A binder for this site on the Hpt domain-containing protein from Arthrobacter had to cover a helical surface of mixed chemistry. Leucine, isoleucine, methionine and phenylalanine side chains lay beside arginines and acidic residues, so burying the nonpolar patches risked stripping water from nearby charges without giving them a partner. The binding effects described here were predicted from computed structures, and nothing was measured.

Target sequence: MTAVAAEVPLVLDSVLEKLSTDLGDHDGSMRRRFITNYVELWEHRYGRVSGAVLARDAEDAMDAILSLKISSSMVGAGRLGRMAEHFEGLVQGQLFDAAATLLDDLRACGMSTTAQLRNYHLAQ

Starting minibinder: KKKKKKRKKKRKKYFKKLKKSVIKLYIIIQKLPEEGGASEDETKKFFKEMNKFIDKKAKKIIRLIEKQ

Predicted complex (target, then binder):
């Protein structure tokens, strides 16, 4: 876990409460489906980011990073969103070697985030 | 005053609007009365298409704001 993300919670409960309100979600089923799909797409999103960074493909890396950043903000994945923001800056600066050194941290953060979402927000 | 700060605030505003649009589209597919809501497969397809939509719109928003 990098110092950039260390002080941000893995999941921001207030964002998930707002998501339920925005959905008009009486029994929580719509929020759970939204979160489930976010969790199930994590490996795909990580693969897009890591593949594009290692290939030094700036256009695809930016697409993958922005997709990760925005989707993370919708489910309250605050730490993962902050890491995506850091990756965005690195790729914009063409700093692919620096971005590559952080891919393991990104993966670990995403695994912790999806585990928390599964264990605390889908276990009902 | 400064163009850089104004661009950052404008970018944040448009990304917030983008997120709201995704939520509205998700609500629509989940509340379609004739189908009893979206199936699991339709929901997966929605999120895959949402990724493509987000990529395209976010990149376009950044390009438009940076050109100002």
């Amino acid at each position: 876990m990098t110092a950039v993300a260390a002080e941000v919670p893995l999941v921001l409960d207030s964002v998930l409460e707002k998501l339920s309100t925005d959905l008009g979600d009486h029994d929580g089923s719509m929020r759970r489906r939204f979160i489930t799909n976010y969790v199930e797409l994590w490996e795909h999103r990580y693969g897009r980011v890591s593949g594009a960074v290692l290939a030094r493909d700036a256009e695809d890396a930016m697409d993958a990073i922005l997709s990760l950043k925005i989707s993370s903000s919708m489910v309250g994945a605050g730490r993962l969103g902050r890491m995506a923001e850091h990756f965005e800056g690195l790729v914009q600066g063409q700093l692919f070697d620096a971005a590559a050194t952080l891919l393991d941290d990104l993966r670990a953060c995403g695994m912790s985030t999806t585990a928390q979402l599964r264990n605390y927000h889908l276990a009902q | 005053k400064k163009k850089k700060k104004k661009r950052k605030k404008k970018r944040k505003k448009y990304f917030k609007k983008l997120k709201k649009s995704v939520i509205k589209l998700y609500i629509i597919i989940q509340k379609l009365p004739e189908e009893g809501g979206a199936s699991e497969d339709e929901t997966k397809k929605f999120f895959k298409e949402m990724n493509k939509f987000i990529d395209k719109k976010a990149k376009k928003i950044i390009r438009l704001i940076e050109k100002q």

The 68-residue binder had two helices joined by a loop. Each design was compared with the parent sequence, meaning the best one found up to that point.

## Design 1: Met50 to Gly

Changing Met50 to Gly, in the binder's second helix, sharply decreased predicted affinity, and no reliable complex was modelled. Methionine had only grazed target Arg45 and Met74. Glycine removes the side chain and favors helices poorly, so the cost may have lain in the binder's own structure. The parent sequence was kept.

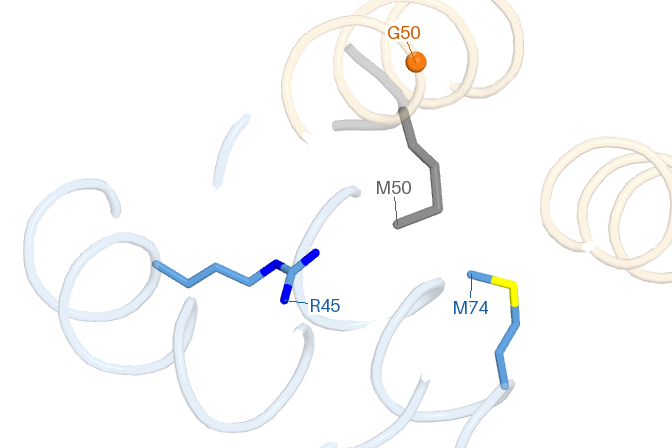
Met50 to Gly, overlaid on the parent's pose near target Arg45 and Met74, with the old side chain in gray, the new in orange and target residues in blue. Each close-up shows one of several predicted models, with close polar atoms joined by dashes; the text goes by what most predictions agree on, which may be fewer bonds.

## Design 2: Lys44 to Ala

Predicted affinity decreased greatly when Lys44, also in the second helix, became Ala, and the binder's placement became uncertain. The lysine had made only marginal contact with target Asn37 and Glu40. Its positive charge may have complemented that glutamate, but so faint a contact hardly explained the loss. The change was dropped.

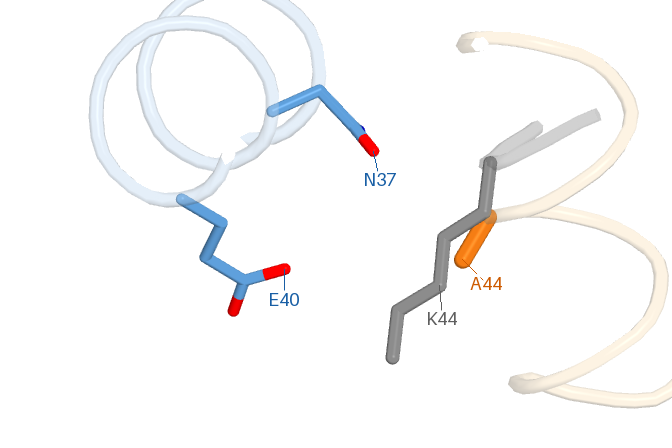
Lys44 to Ala, overlaid on the parent's pose beside target Asn37 and Glu40.

## Design 3: Glu40 to Asn

Changing binder Glu40 to Asn brought a large decrease in predicted affinity, with no dependable binding geometry. From the start of the second helix, the glutamate had formed a salt bridge with target Arg33. Shorter, neutral asparagine cannot supply that charge pairing, which plausibly helped anchor the starting binder. Glu40 stayed.

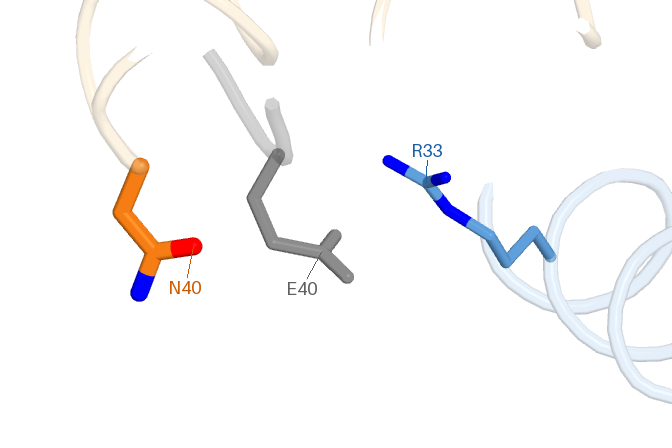
Glu40 to Asn, overlaid on the parent's pose beside target Arg33.

## Design 4: Ile23 to Ala and Phe47 to Leu

Together, Ile23 to Ala and Phe47 to Leu decreased predicted affinity steeply and left the complex poorly defined. Ile23 in the first helix and Phe47 in the second had both rested against target Phe34, with Phe47 also reaching Asn37. Shrinking both may have left that aromatic ring too exposed, although their individual effects could not be separated. Neither was retained.

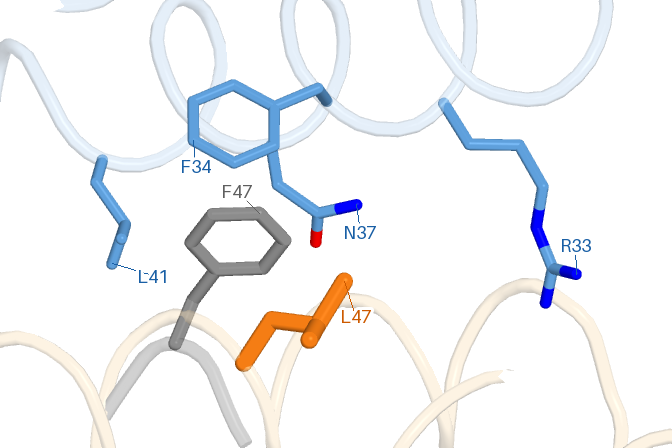
Phe47 to Leu, overlaid on the parent's pose among target Arg33, Phe34, Asn37 and Leu41.

## Design 5: Ile62 to Gln

Changing Ile62 to Gln, late in the second helix, increased predicted affinity. Both side chains lay against target Leu66. Glutamine may have suited this edge of the site because its methylene groups can pack while its amide remains hydrated.

Elsewhere, binder Val22 gained contact with target Phe34, binder Phe47 met target Arg33, and binder Asn51 hydrogen-bonded to target Asn37. Some first-helix contacts disappeared, including the hydrogen bond from binder Gln30 to target Arg33. This design became the parent sequence.

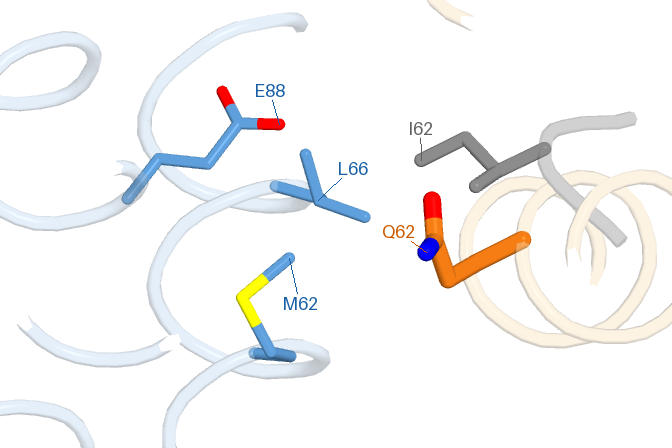
Ile62 to Gln, shown with target Met62, Leu66 and Glu88.

## Design 6: Tyr26 to Phe and Ala58 to Val

A large increase in predicted affinity followed the paired changes Tyr26 to Phe and Ala58 to Val. In the first helix, Phe26 gave up the tyrosine's hydrogen bond to the backbone of target Met30, kept its packing against Leu23, Met30 and Phe34, and added Arg33. In the second, Ala58 had scarcely reached target Leu66 and Ser67, whereas Val58 sat against Asp63 and Leu66.

Binder Ile23 and Ile27 also gained nonpolar contacts, while Phe47 lost touch with target Asn37. Removing a hydroxyl from a greasy patch and filling space beside a leucine were both plausible benefits, but neither was tested alone. Both changes entered the parent sequence.

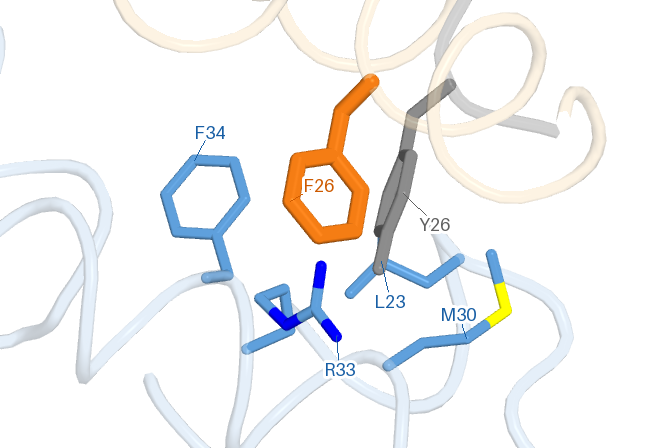
Tyr26 to Phe, shown with target Leu23, Met30, Arg33 and Phe34.

## Design 7: Phe15 to Lys and Glu66 to Asn

With Phe15 changed to Lys and Glu66 to Asn, predicted affinity decreased severely and no trustworthy pose emerged. Phe15, in the first helix, had covered target Leu66 and Ile70, a nonpolar surface ill suited to a charged lysine. Glu66, near the binder's C terminus, had lain close to the like-charged target Glu59. Any relief of that repulsion did not rescue the pair, and both changes were discarded.

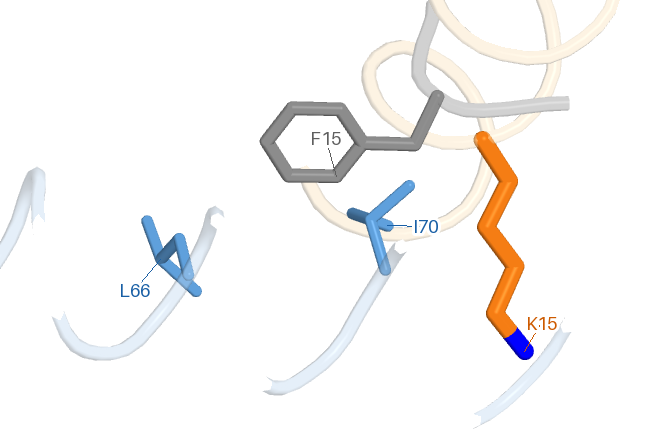
Phe15 to Lys, overlaid on the parent's pose near target Leu66 and Ile70.

## Design 8: Phe47 to Met

Predicted affinity increased when Phe47 became Met. The ring had leaned on target Arg33, whereas methionine settled against Asn37. A nonaromatic side chain may have fitted more easily between the second helix and this polar part of the target. The gain came even though binder Ile23 lost contact with target Met74, and binder Gln30 with target Arg33. Met47 was carried forward.

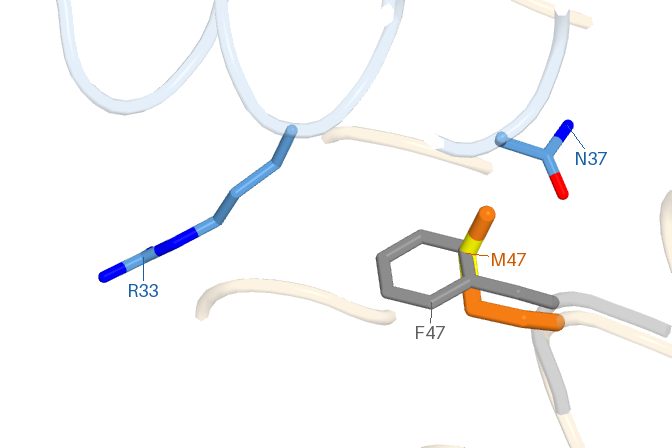
Phe47 to Met, shown with target Arg33 and Asn37.

## Design 9: Lys19 to Glu

Changing Lys19 to Glu in the first helix left predicted affinity essentially unchanged. Glutamate preserved the hydrogen bond to target Ser73 and the packing against Met74, although it lost contact with Ile70. Tolerance of a reversed charge suggested that a long polar side chain mattered more here than the sign it carried. The parent sequence kept Lys19.

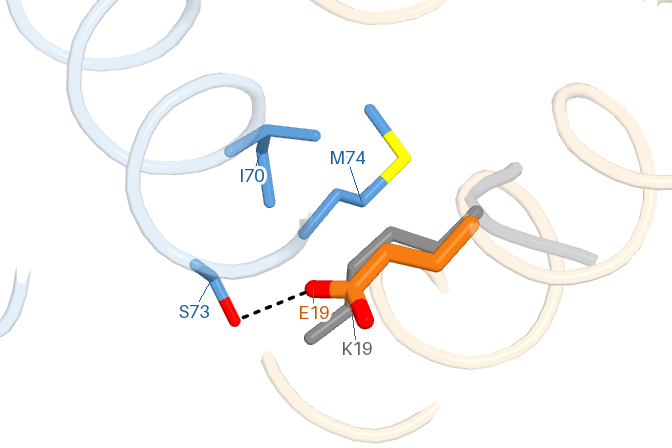
Lys19 to Glu, shown with target Ile70, Ser73 and Met74.

## Design 10: Arg11 to Lys and Phe15 to Ile

The combination of Arg11 to Lys and Phe15 to Ile greatly decreased predicted affinity. Arg11 had paired with target Glu88 and touched Leu66, despite the nearby positive charge of Lys69, while Phe15 had covered Leu66 and Ile70. Neither replacement held a stable contact, and the binder shifted. Preserving charge and hydrophobicity was apparently not enough along this stretch of the first helix, though the loss could not be assigned to either change. Both were dropped.

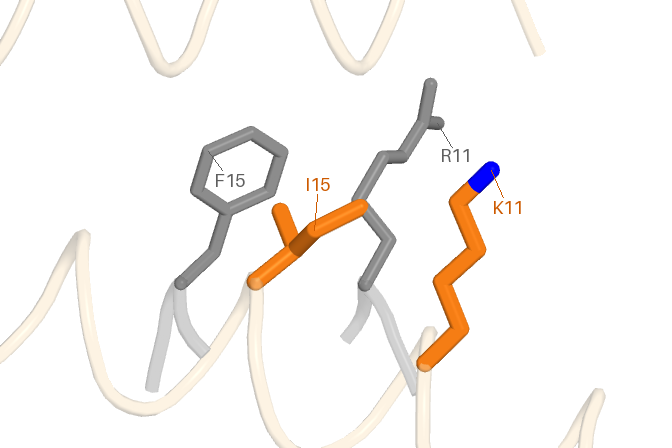
Arg11 to Lys and Phe15 to Ile, with the parent binder overlaid on the new pose and no target residue near enough to draw.

## Design 11: Ile28 to Lys and Ile61 to Thr

Changing Ile28 to Lys and Ile61 to Thr, one in each helix, produced a large decrease in predicted affinity. Neither position consistently touched the target before or afterward, and binder Arg63 even gained a salt bridge with target Glu59. The contacts therefore did not explain the result. The isoleucines may have supported the binder's own fold, and both stayed.

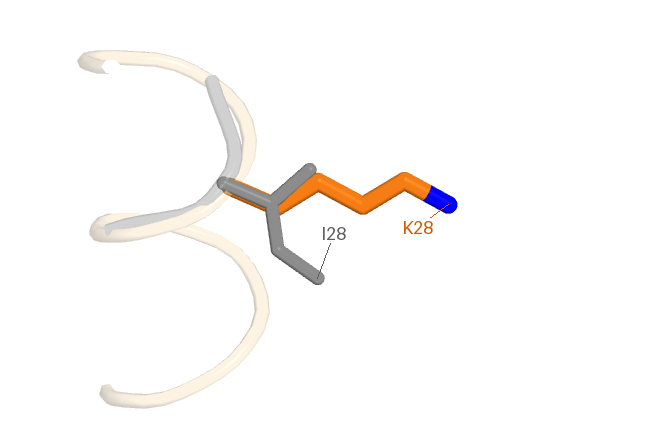
Ile28 to Lys, with no target residue near enough to draw.

## Design 12: Asp55 to Glu

Predicted affinity decreased when Asp55, midway along the second helix, was lengthened to Glu. In the parent sequence, aspartate formed salt bridges with target Arg45 and Arg48 and a hydrogen bond with Ser67. Glutamate kept Arg48 and found His44, but lost Arg45 and Ser67. The extra methylene probably moved the carboxylate away from its most favorable position, and the change was not adopted.

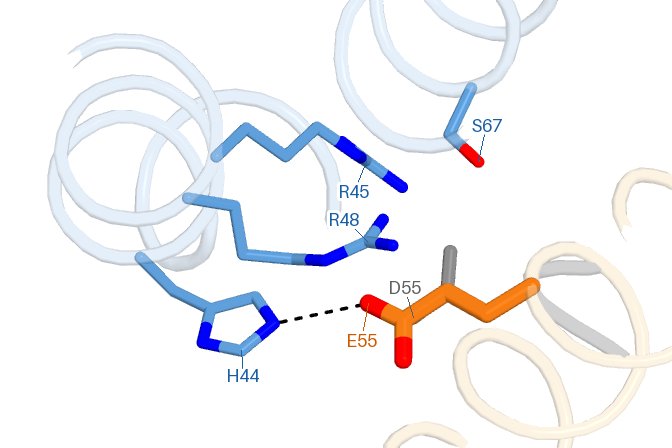
Asp55 to Glu, shown with target His44, Arg45, Arg48 and Ser67.

## Design 13: Phe15 to Leu

On its own, Phe15 to Leu decreased predicted affinity sharply. Leucine failed to maintain the ring's packing against target Leu66 and Ile70, the pose moved, and binder Arg11 also lost contact with target Leu66. Consistent with the designs carrying Lys or Ile here, this patch appeared to need the reach and broad face of an aromatic ring. Phe15 was retained.

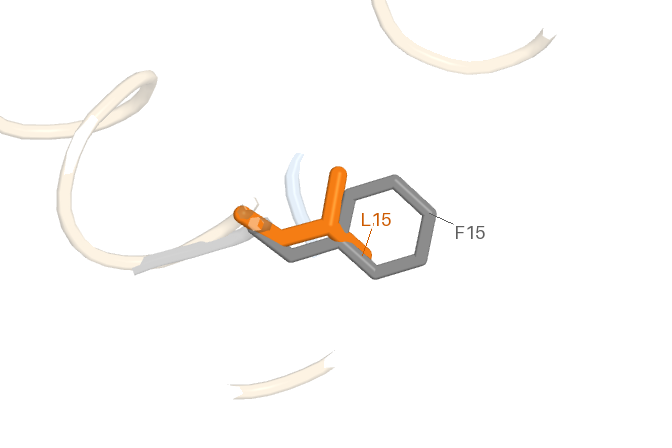
Phe15 to Leu, with the parent binder overlaid on the new pose and no target residue near enough to draw.

## Design 14: Met47 to Leu

Changing Met47 to Leu made little difference to predicted affinity. Leucine only brushed target Asn37, where methionine had packed against it, so close contact there seemed dispensable. This tolerance hinted that Ile23 to Ala had been the costly change in Design 4, although that parent sequence was different. Met47 remained.

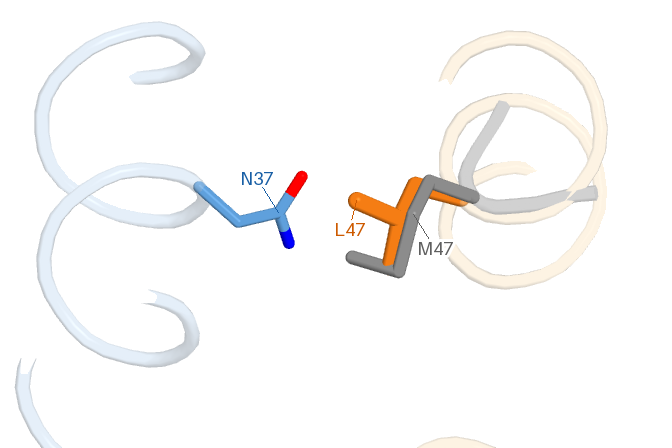
Met47 to Leu, shown with target Asn37.

## Design 15: Phe26 to Ile

A steep decrease in predicted affinity accompanied Phe26 to Ile. Isoleucine still touched target Leu23, Met30 and Phe34, but no longer Arg33. Nearby, binder Ile23 lost target Phe34 and binder Ile27 lost target Met30, and new contacts elsewhere did not compensate. The smaller, branched side chain probably filled this hydrophobic patch less well than a flat ring, so Phe26 stayed.

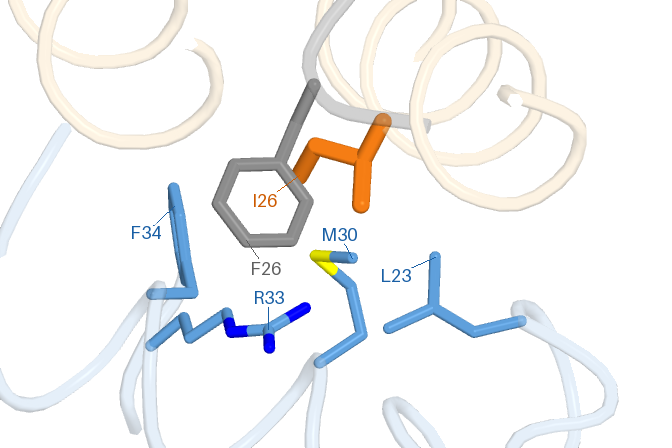
Phe26 to Ile, shown with target Leu23, Met30, Arg33 and Phe34.

## Design 16: Asp55 to Gln

When Asp55 became Gln, predicted affinity decreased greatly and the binder could not be placed with confidence. Glutamine is about as long as glutamate but uncharged, so it could not replace the aspartate's salt bridges to target Arg45 and Arg48. A heavier loss than with Glu suggested that charge mattered in addition to length. The change was discarded.

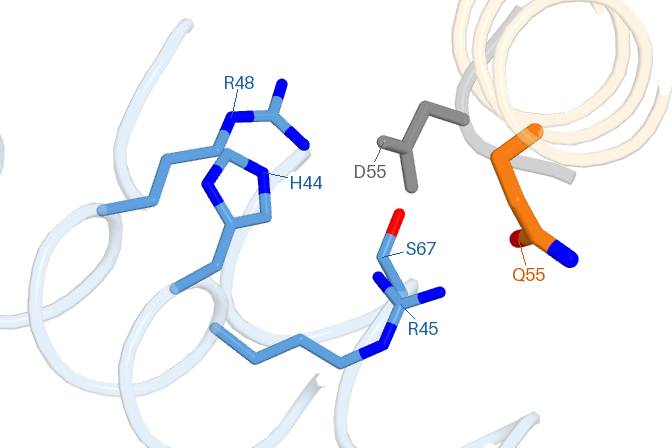
Asp55 to Gln, overlaid on the parent's pose among target His44, Arg45, Arg48 and Ser67.

## Design 17: Asp55 to Thr

Changing Asp55 to Thr caused a large decrease in predicted affinity. Threonine hydrogen-bonded to target Arg48, but the salt bridges and the bond to Ser67 were gone. Binder Asn51 switched from target Asn37 to Arg45, and binder Val58 lost contact with target Asp63. A short polar side chain was apparently no substitute for a carboxylate beside these arginines, and Asp55 was kept.

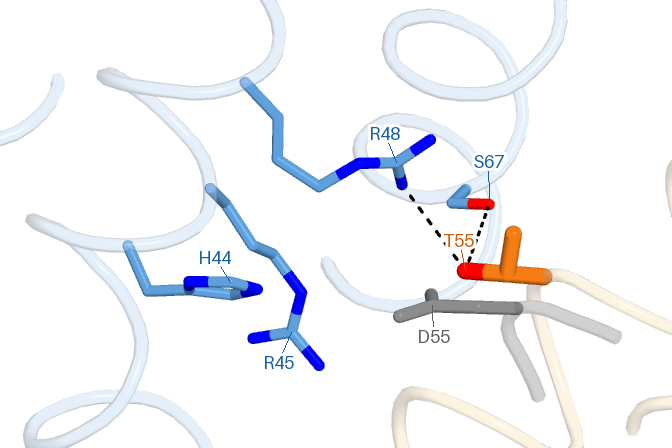
Asp55 to Thr, shown with target His44, Arg45, Arg48 and Ser67.

## Design 18: Met50 to Gln

Met50 to Gln decreased predicted affinity. Methionine had lightly touched target Asn37 in the parent sequence, and glutamine made no lasting contact, a difference too small to explain much. Taken with the glycine result, this suggested that a sizable nonpolar residue here supported packing within the binder. The change was not kept.

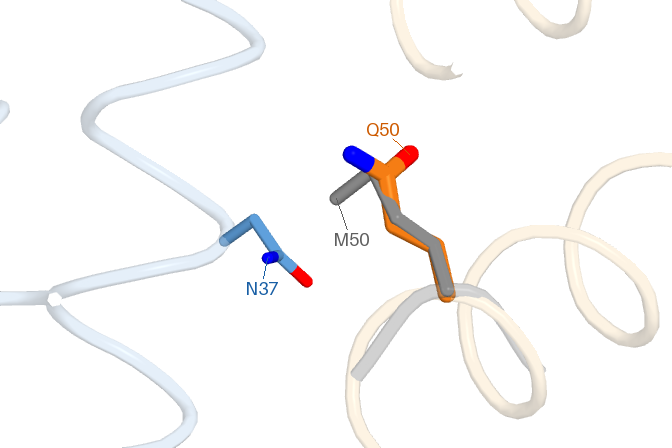
Met50 to Gln, shown with target Asn37.

## Design 19: Lys19 to Arg

Predicted affinity stayed about level when Lys19 was changed to Arg. Arginine kept contact with target Met74 and gained a salt bridge to Asp22, but approached the like-charged target Lys18 and gave up Ile70 and Ser73. Binder Ile23 and Arg11 also lost some packing. These gains and losses may have cancelled, and the parent sequence was left as it was.

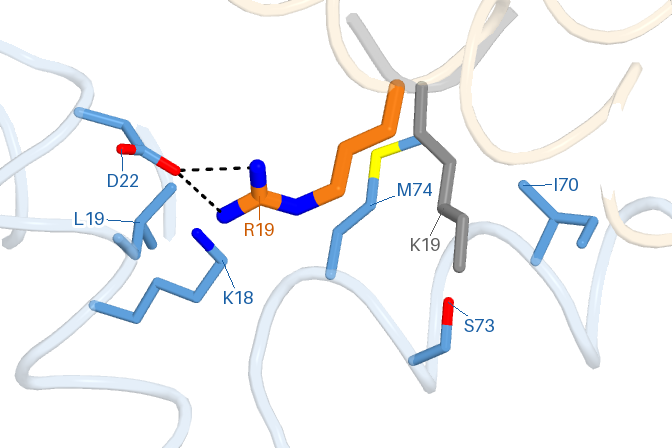
Lys19 to Arg, shown with target Lys18, Leu19, Asp22, Ile70, Ser73 and Met74.

## What the predictions favored

The best sequence was that of Design 8, which combined Ile62 to Gln, Tyr26 to Phe, Ala58 to Val and Phe47 to Met. Its predicted affinity was far above that of the starting binder, and its interface was modelled with confidence.

Final minibinder: KKKKKKRKKKRKKYFKKLKKSVIKLFIIIQKLPEEGGASEDETKKFMKEMNKFIDKKVKKIQRLIEKQ

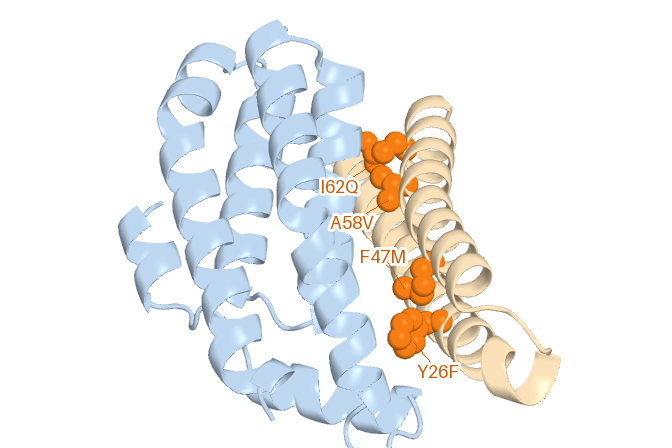
The whole final complex, with the target in pale blue, the binder in pale orange and side chains that differ from the start as orange spheres.

On the first helix, the predictions favored aromatic anchors: Phe15 over target Leu66 and Ile70, and Phe26 against target Leu23, Met30, Arg33 and Phe34. Binder Val22, Ile23 and Ile27 extended the nonpolar cover, and Arg11 paired with target Glu88. Position 19 accepted long side chains of either charge.

On the second helix, they favored a short carboxylate, Asp55, facing target Arg45, Arg48 and Ser67. Binder Val58 and Gln62 covered target Leu66, with valine's benefit seen only alongside Phe26. Binder position 47, beside target Asn37, was best served by Met or Leu.

The changes to avoid, by these predictions, were replacing either aromatic anchor with an aliphatic residue and lengthening or neutralizing Asp55. In the starting binder, removing the charge of Glu40 or Lys44 was also costly. So were making Met50 polar or tiny and making Ile28 and Ile61 polar together, although these residues had little or no contact with the target.